Q: The target is the YdhG-like domain-containing protein from Thermosyntropha: MDLSRLLAQKHLYSEERLVEECHTLISRLYPGLAVRWAKIYGKRWAFIKGNQEGLSLHAEKYQLSPHIGIILDNPEAISPEDKKELLAALKECFNHGTG

The starting nanobody, numbered sequentially, is: EVQLQASGGGLVQAGGSLRLSCAASGRTDSIYAMAWFRQAPGKEREFVTAIKWLSNRTSYTDSVKGRFTISRDNAKNTVYLEMNSLKPEDTAVYYCATQLGANRGLLSREENYDYWGQGTQVTVSS

Co-folded model of the target and the binder:
């Protein structure tokens, strides 16, 4: 399943399952990109998936939905254009039906 | 592994049009870009056009701008090449290719593509 197909079927998945599927797809599309995922509780981010190994000099945090955030630990490993495209697709993926 | 099936080639008079298709099957979950290349007899294979899978951003070699259009079906792993105002110099075998995973190189470089179709012949007569 690719990211475009996952976007078409997102209504069939829980947020937790979407995180799993998206993480796998990102690791295939951008194998050098270090990605973590978190649940958002107000202003707290509780990590739920991804590897915390290594130092993160310029980690970037992005809120994808009221409850899910993504952390790019090495944002230099993805071009600015690809990053914008990926984040837009991910925000759409976690935005159930209301947009 | 990915399999690419190109189709739609044929014989056409100068000024005519053709539409090529390329369907991807197999492990397509990491397609980053798909492209068309062409090879005329006695010449090196050259870049024609590419489309990035997630954004639908396109690029074209100068000699085809305004005449050729690449597009994709959002529901399928298929790209199309609409070729208009065809010239005899467009005569070539047209190959589709796919890049799996992000590549930091140019989309116009054939070495950046992982899988290739068998090609489809386009012949433009005067």
């Amino acid at each position: 399943m690719d990211l475009s197909r996952l976007l078409a079927q997102k209504h069939l998945y829980s947020e937790e399952r979407l995180v799993e599927e998206c993480h796998t797809l990102i690791s295939r599309l951008y194998p050098g990109l270090a990605v973590r995922w978190a649940k958002i509780y107000g202003k707290r981010w509780a990590f739920i998936k991804g590897n915390q190994e290594g130092l993160s000099l310029h980690a970037e945090k992005y809120q994808l939905s009221p409850h899910i955030g993504i952390i790019l630990d090495n944002p230099e490993a993805i071009s600015p254009e690809d990053k914008k495209e990926l984040l837009a697709a991910l925000k759409e993926c976690f935005n159930h039906g209301t947009g | 592994e990915v399999q690419l099936q190109a189709s739609g080639g044929g014989l056409v008079q100068a000024g005519g049009s053709l539409r090529l298709s390329c369907a991807a099957s197999g492990r397509t979950d990491s397609i980053y870009a798909m492209a068309w290349f062409r090879q005329a007899p006695g010449k090196e294979r050259e870049f024609v056009t590419a489309i990035k899978w997630l954004s639908n951003r396109t690029s074209y070699t100068d000699s085809v701008k305004g005449r050729f259009t690449i597009s994709r079906d959002n529901a399928k792993n298929t790209v199309y090449l609409e070729m208009n105002s065809l010239k005899p110099e467009d005569t070539a075998v047209y190959y589709c290719a796919t890049q799996l995973g992000a590549n930091r190189g140019l989309l116009s470089r054939e070495e950046n593509y992982d899988y290739w179709g068998q090609g489809t012949q386009v012949t433009v007569s005067s």

A: Every structure and effect described here comes from computation rather than measurement.

Q: Does R104S reduce the binder's hold on the target?

A: No, the predicted hold becomes firmer. In CDR3, R104 rests against target A77 and hydrogen-bonds to its backbone, whereas serine makes no lasting contact. Binder W53 now meets target D2, so losing the long arginine may let the binder settle differently. This variant becomes the running best.

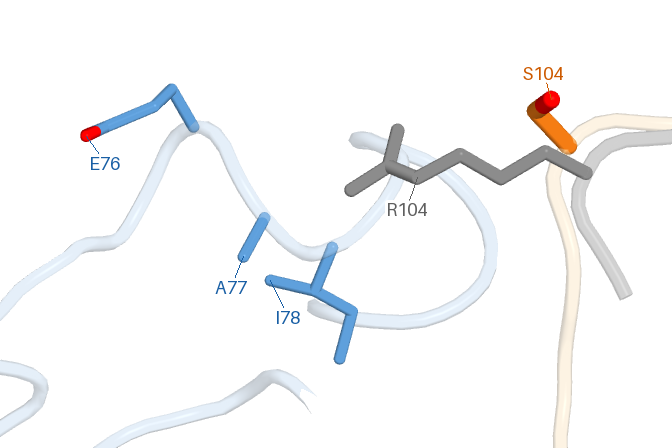
R104S beside target E76, A77 and I78, with the old side chain gray, the new one orange and target residues blue. The close-ups each come from a single predicted structure, whose polar contacts are dashed; the text goes by what most predictions agree on, which may be fewer bonds.

Q: Does G101A make the binder less effective?

A: No, it is predicted to bind more effectively. This CDR3 glycine only brushes target R28, L29 and P31. Alanine's methyl group sits against P31, plausibly a good nonpolar match, and binder S30 gains contact with target L29. The replacement joins R104S in the running best.

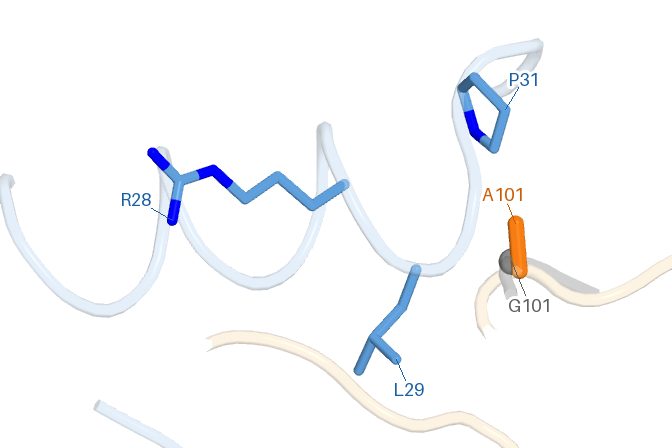
G101A with target R28, L29 and P31.

Q: Should I prioritize Y32W+K52R+A101D+A102T?

A: No, predicted binding falls sharply, and no reliable pose emerges. In the running best, binder Y32 touches target Y30 and hydrogen-bonds to D82, while binder K52 forms salt bridges with E81, D82 and E85. The two alanines lie against target P31 and Y30. All four side chains grow at once, so none can be singled out.

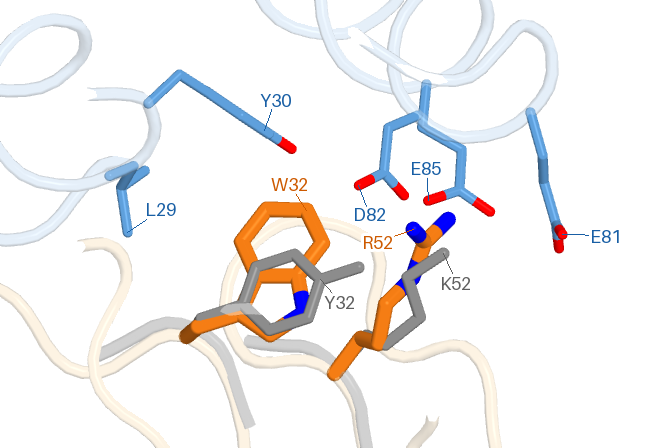
Y32W+K52R laid onto the earlier pose, with target L29, Y30, E81, D82 and E85.

Q: Does I31V loosen the hold?

A: No, the modelled hold is about the same. Both side chains at this CDR1 position just graze target L29, so the extra carbon seems to add little. The running best keeps isoleucine.

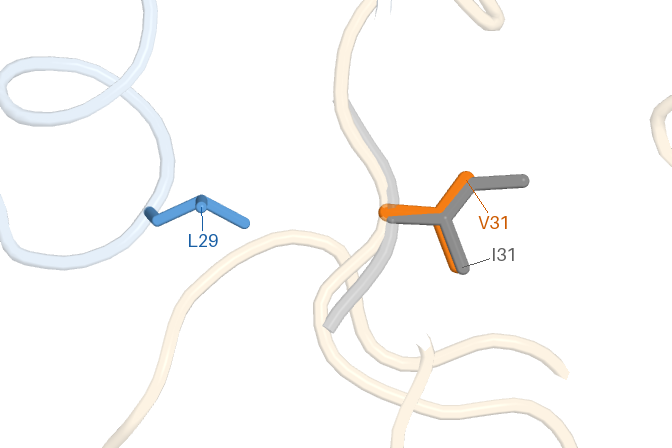
I31V next to target L29.

Q: Is the binder less effective with N56G+L100D+A102S+S104G?

A: Yes, far less in the prediction, with no dependable pose. Binder N56 and S104 have no steady contacts to lose, L100 skims target R28 and L29, and A102 makes a backbone hydrogen bond with L29. Extra flexibility from the glycines or the new charge could be responsible, but the contacts don't settle it.

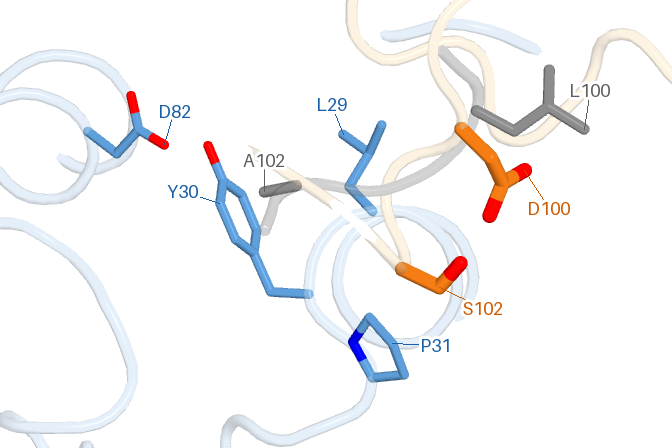
A102S+L100D laid onto the earlier pose, with target L29, Y30, P31 and D82.

Q: Does K52R alone deserve priority?

A: No, computed binding drops steeply and the pose becomes uncertain. The CDR2 lysine pairs with the acidic cluster of target E81, D82 and E85. Arginine keeps the positive charge, so the inference is that shape matters too: its broad, flat tip may not fit where lysine's compact one does.

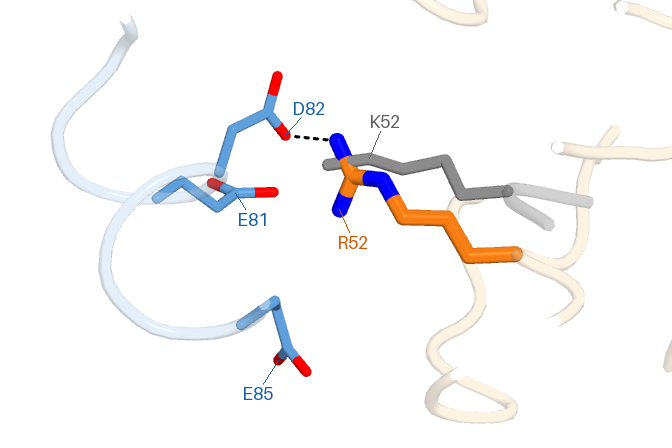
K52R with target E81, D82 and E85.

Q: Does L54P weaken the hold?

A: Yes, the predicted hold is much weaker, with no trustworthy pose. This CDR2 leucine nestles among target L3, E85, L86 and A89, a largely hydrophobic patch. Proline has less reach and restricts the backbone, and either could spoil the fit.

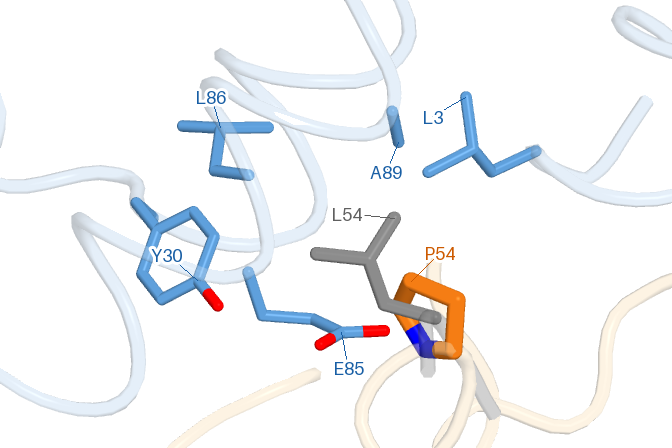
L54P with target L3, Y30, E85, L86 and A89.

Q: Does W53H make the binder less effective?

A: Yes, it is expected to be far less effective, and the binder can't be placed with confidence. The CDR2 tryptophan both lies against target D2 and hydrogen-bonds to it. Histidine can also donate a hydrogen bond, but its smaller ring may not reach as well.

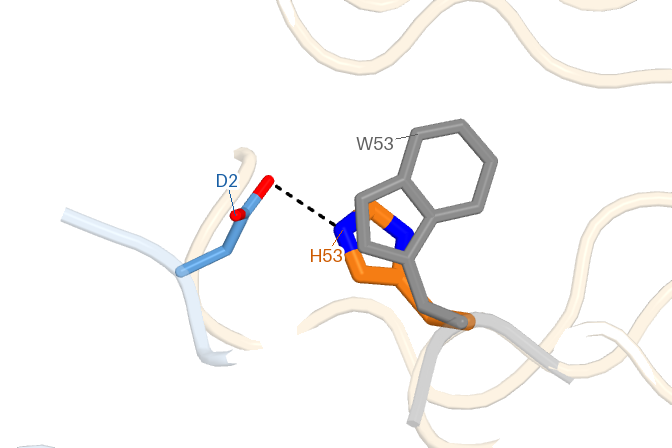
W53H beside target D2.

Q: Should I prioritize W53M+L100V+A101G+A102S?

A: No, predicted binding falls, though a pose survives. Binder M53 loses target D2, V100 loses leucine's faint contacts, and G101 only brushes target P31. S102 keeps the backbone bond to target L29 and the contact with Y30. Elsewhere, binder S30 leaves target L29, L54 leaves A89, and framework R72 loses its hydrogen bond to S4. The cost may be shared among these losses.

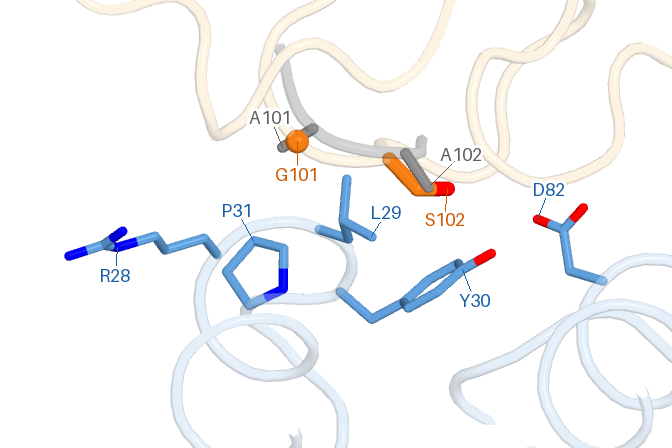
A102S+A101G with target R28, L29, Y30, P31 and D82.

Q: Does L54E+R57N+L100G+A101I reduce the hold?

A: Yes, the modelled hold is greatly reduced, and no clear pose remains. Binder position 54 would bring a negative charge to the hydrophobic patch beside target E85, while asparagine can't make R57's salt bridges with target E81 and E85. Both look unfavorable, but their effects can't be separated from the two CDR3 replacements.

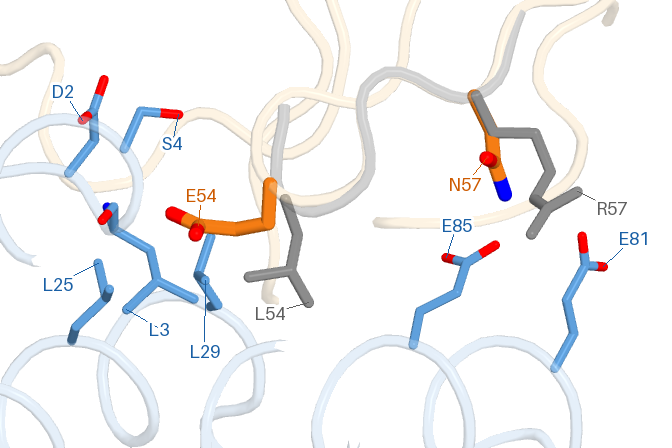
L54E+R57N laid onto the earlier pose, with target D2, L3, S4, L25, L29, E81 and E85.

Q: Does Y32N+K52Y+L54R+S55G leave the binder less effective?

A: Yes, much less according to the prediction, which finds no reliable pose. The binder gives up the tyrosine ring against target Y30 and D82, the lysine charge at the acidic cluster, the leucine in the hydrophobic patch and the serine hydrogen bond to target E85. Several of these losses could contribute.

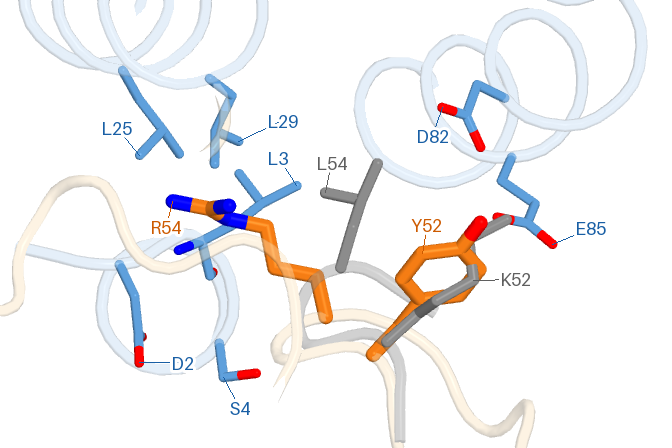
K52Y+L54R laid onto the earlier pose, with target D2, L3, S4, L25, L29, D82 and E85.

Q: Is W53K worth prioritizing?

A: No, computed binding falls a long way, without a convincing pose. Lysine could in principle pair with target D2, but it lacks tryptophan's broad, rigid surface. Together with the histidine and methionine variants, this suggests the large ring matters here.

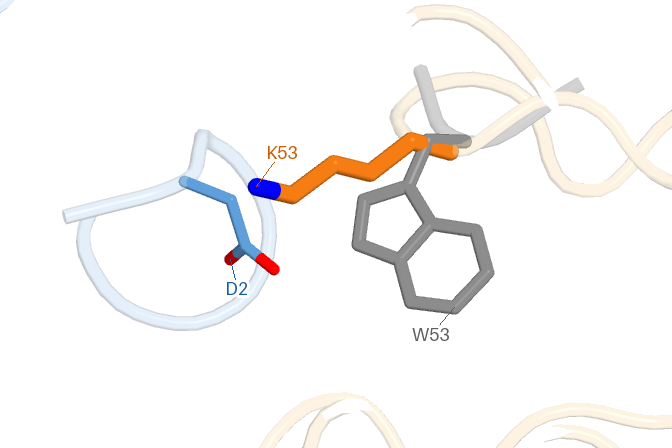
W53K laid onto the earlier pose, with target D2.

Q: Does A102M loosen the hold?

A: Yes, the predicted hold is far looser, and the pose is unresolved. Binder A102 sits against target Y30, close enough to bond backbone to backbone with L29. Serine preserves those contacts in one variant, so methionine may simply be too long for the space.

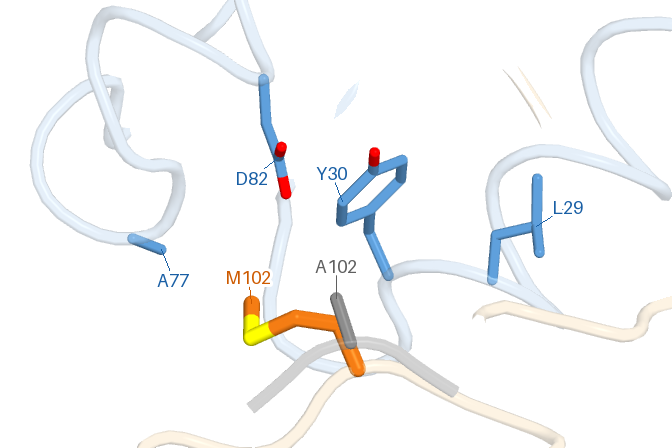
A102M with target L29, Y30, A77 and D82.

Q: Is the binder less effective with I31V+W53H+S55Y+R57S?

A: Yes, it is predicted to be less effective. Binder V31 still grazes target L29, but H53 loses D2 and only skims S4. Binder Y55 lies against target E85 and L86 without serine's hydrogen bond, and S57 gives up both salt bridges. Binder S30 also loses target L29, and L54 loses E85 and A89. The contacts don't explain why a pose survives here and not with W53H alone.

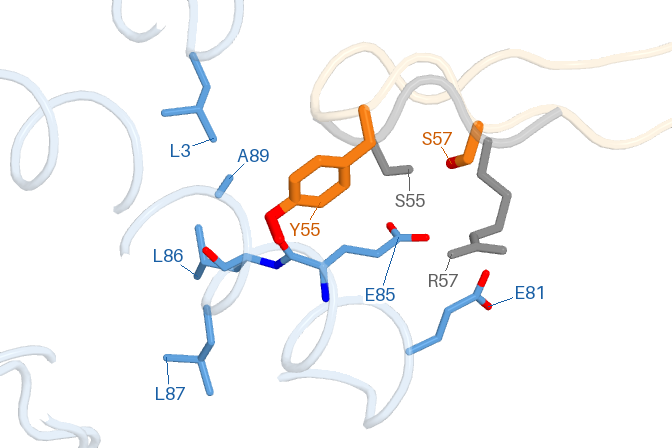
S55Y+R57S with target L3, E81, E85, L86, L87 and A89.

Q: Should I prioritize I31V+M34V+L106K+N112Y?

A: Yes, predicted binding rises, and this becomes the running best. Binder position 31 still grazes target L29, and the other three make no steady target contact before or after, so contacts don't explain the gain. I31V alone changes little, which points to the others or the combination, perhaps through loop shape.

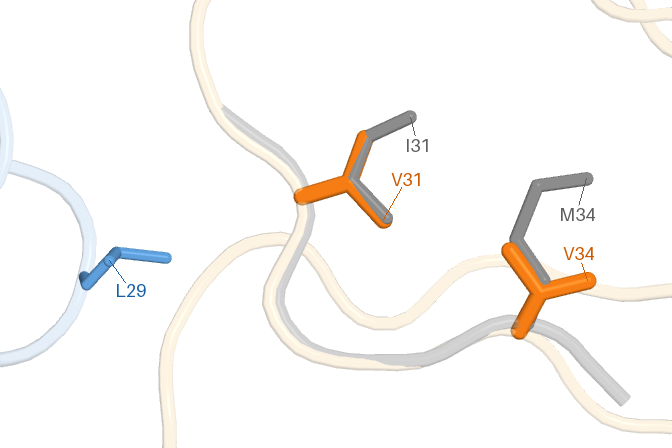
I31V+M34V with target L29.

Q: Does D29R+S30T+Y32F+L54F reduce the hold?

A: Yes, the expected hold is far weaker, with no credible pose. Binder D29 forms a salt bridge with target R28, which arginine would likely repel, and phenylalanine lacks the hydroxyl with which Y32 can bond to target D82. Binder T30 and F54 add bulk near target R28 and the hydrophobic patch. No single cause is isolated.

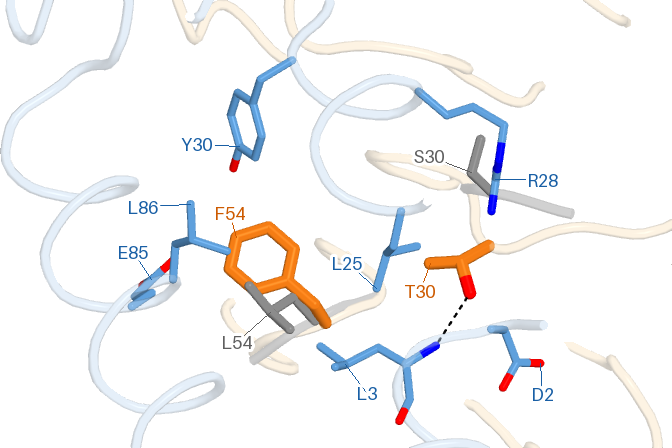
L54F+S30T laid onto the earlier pose, with target D2, L3, L25, R28, Y30, E85 and L86.

Q: Which design is best overall?

A: The one carrying I31V+M34V+G101A+R104S+L106K+N112Y. Its predicted binding is far better than the start's, with moderate confidence in the interface.

Its sequence is: EVQLQASGGGLVQAGGSLRLSCAASGRTDSVYAVAWFRQAPGKEREFVTAIKWLSNRTSYTDSVKGRFTISRDNAKNTVYLEMNSLKPEDTAVYYCATQLAANSGKLSREEYYDYWGQGTQVTVSS

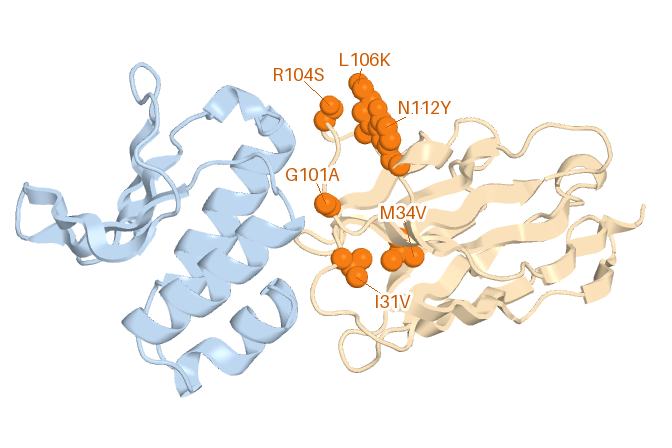
The final complex, with the target pale blue, the binder pale orange and side chains that differ from the start as orange spheres.

Q: What does this target want from a binder?

A: The predictions favor a CDR2 with lysine at 52 for the target's acidic E81, D82 and E85, tryptophan at 53 against D2, and leucine at 54 against L3, L86 and A89. In CDR3 they favor alanines at 101 and 102, against target P31 and Y30, and serine over arginine at 104.

The modelled interface also uses binder D29 and S30 at target R28, Y32 at Y30 and D82, S55 and R57 at the acidic cluster, and R72 at S4, though none of these is replaced on its own. The predictions argue against proline at 54, a long side chain at 102, and even similar-looking replacements at 52 or 53. They leave more room for change at binder positions with little or no target contact.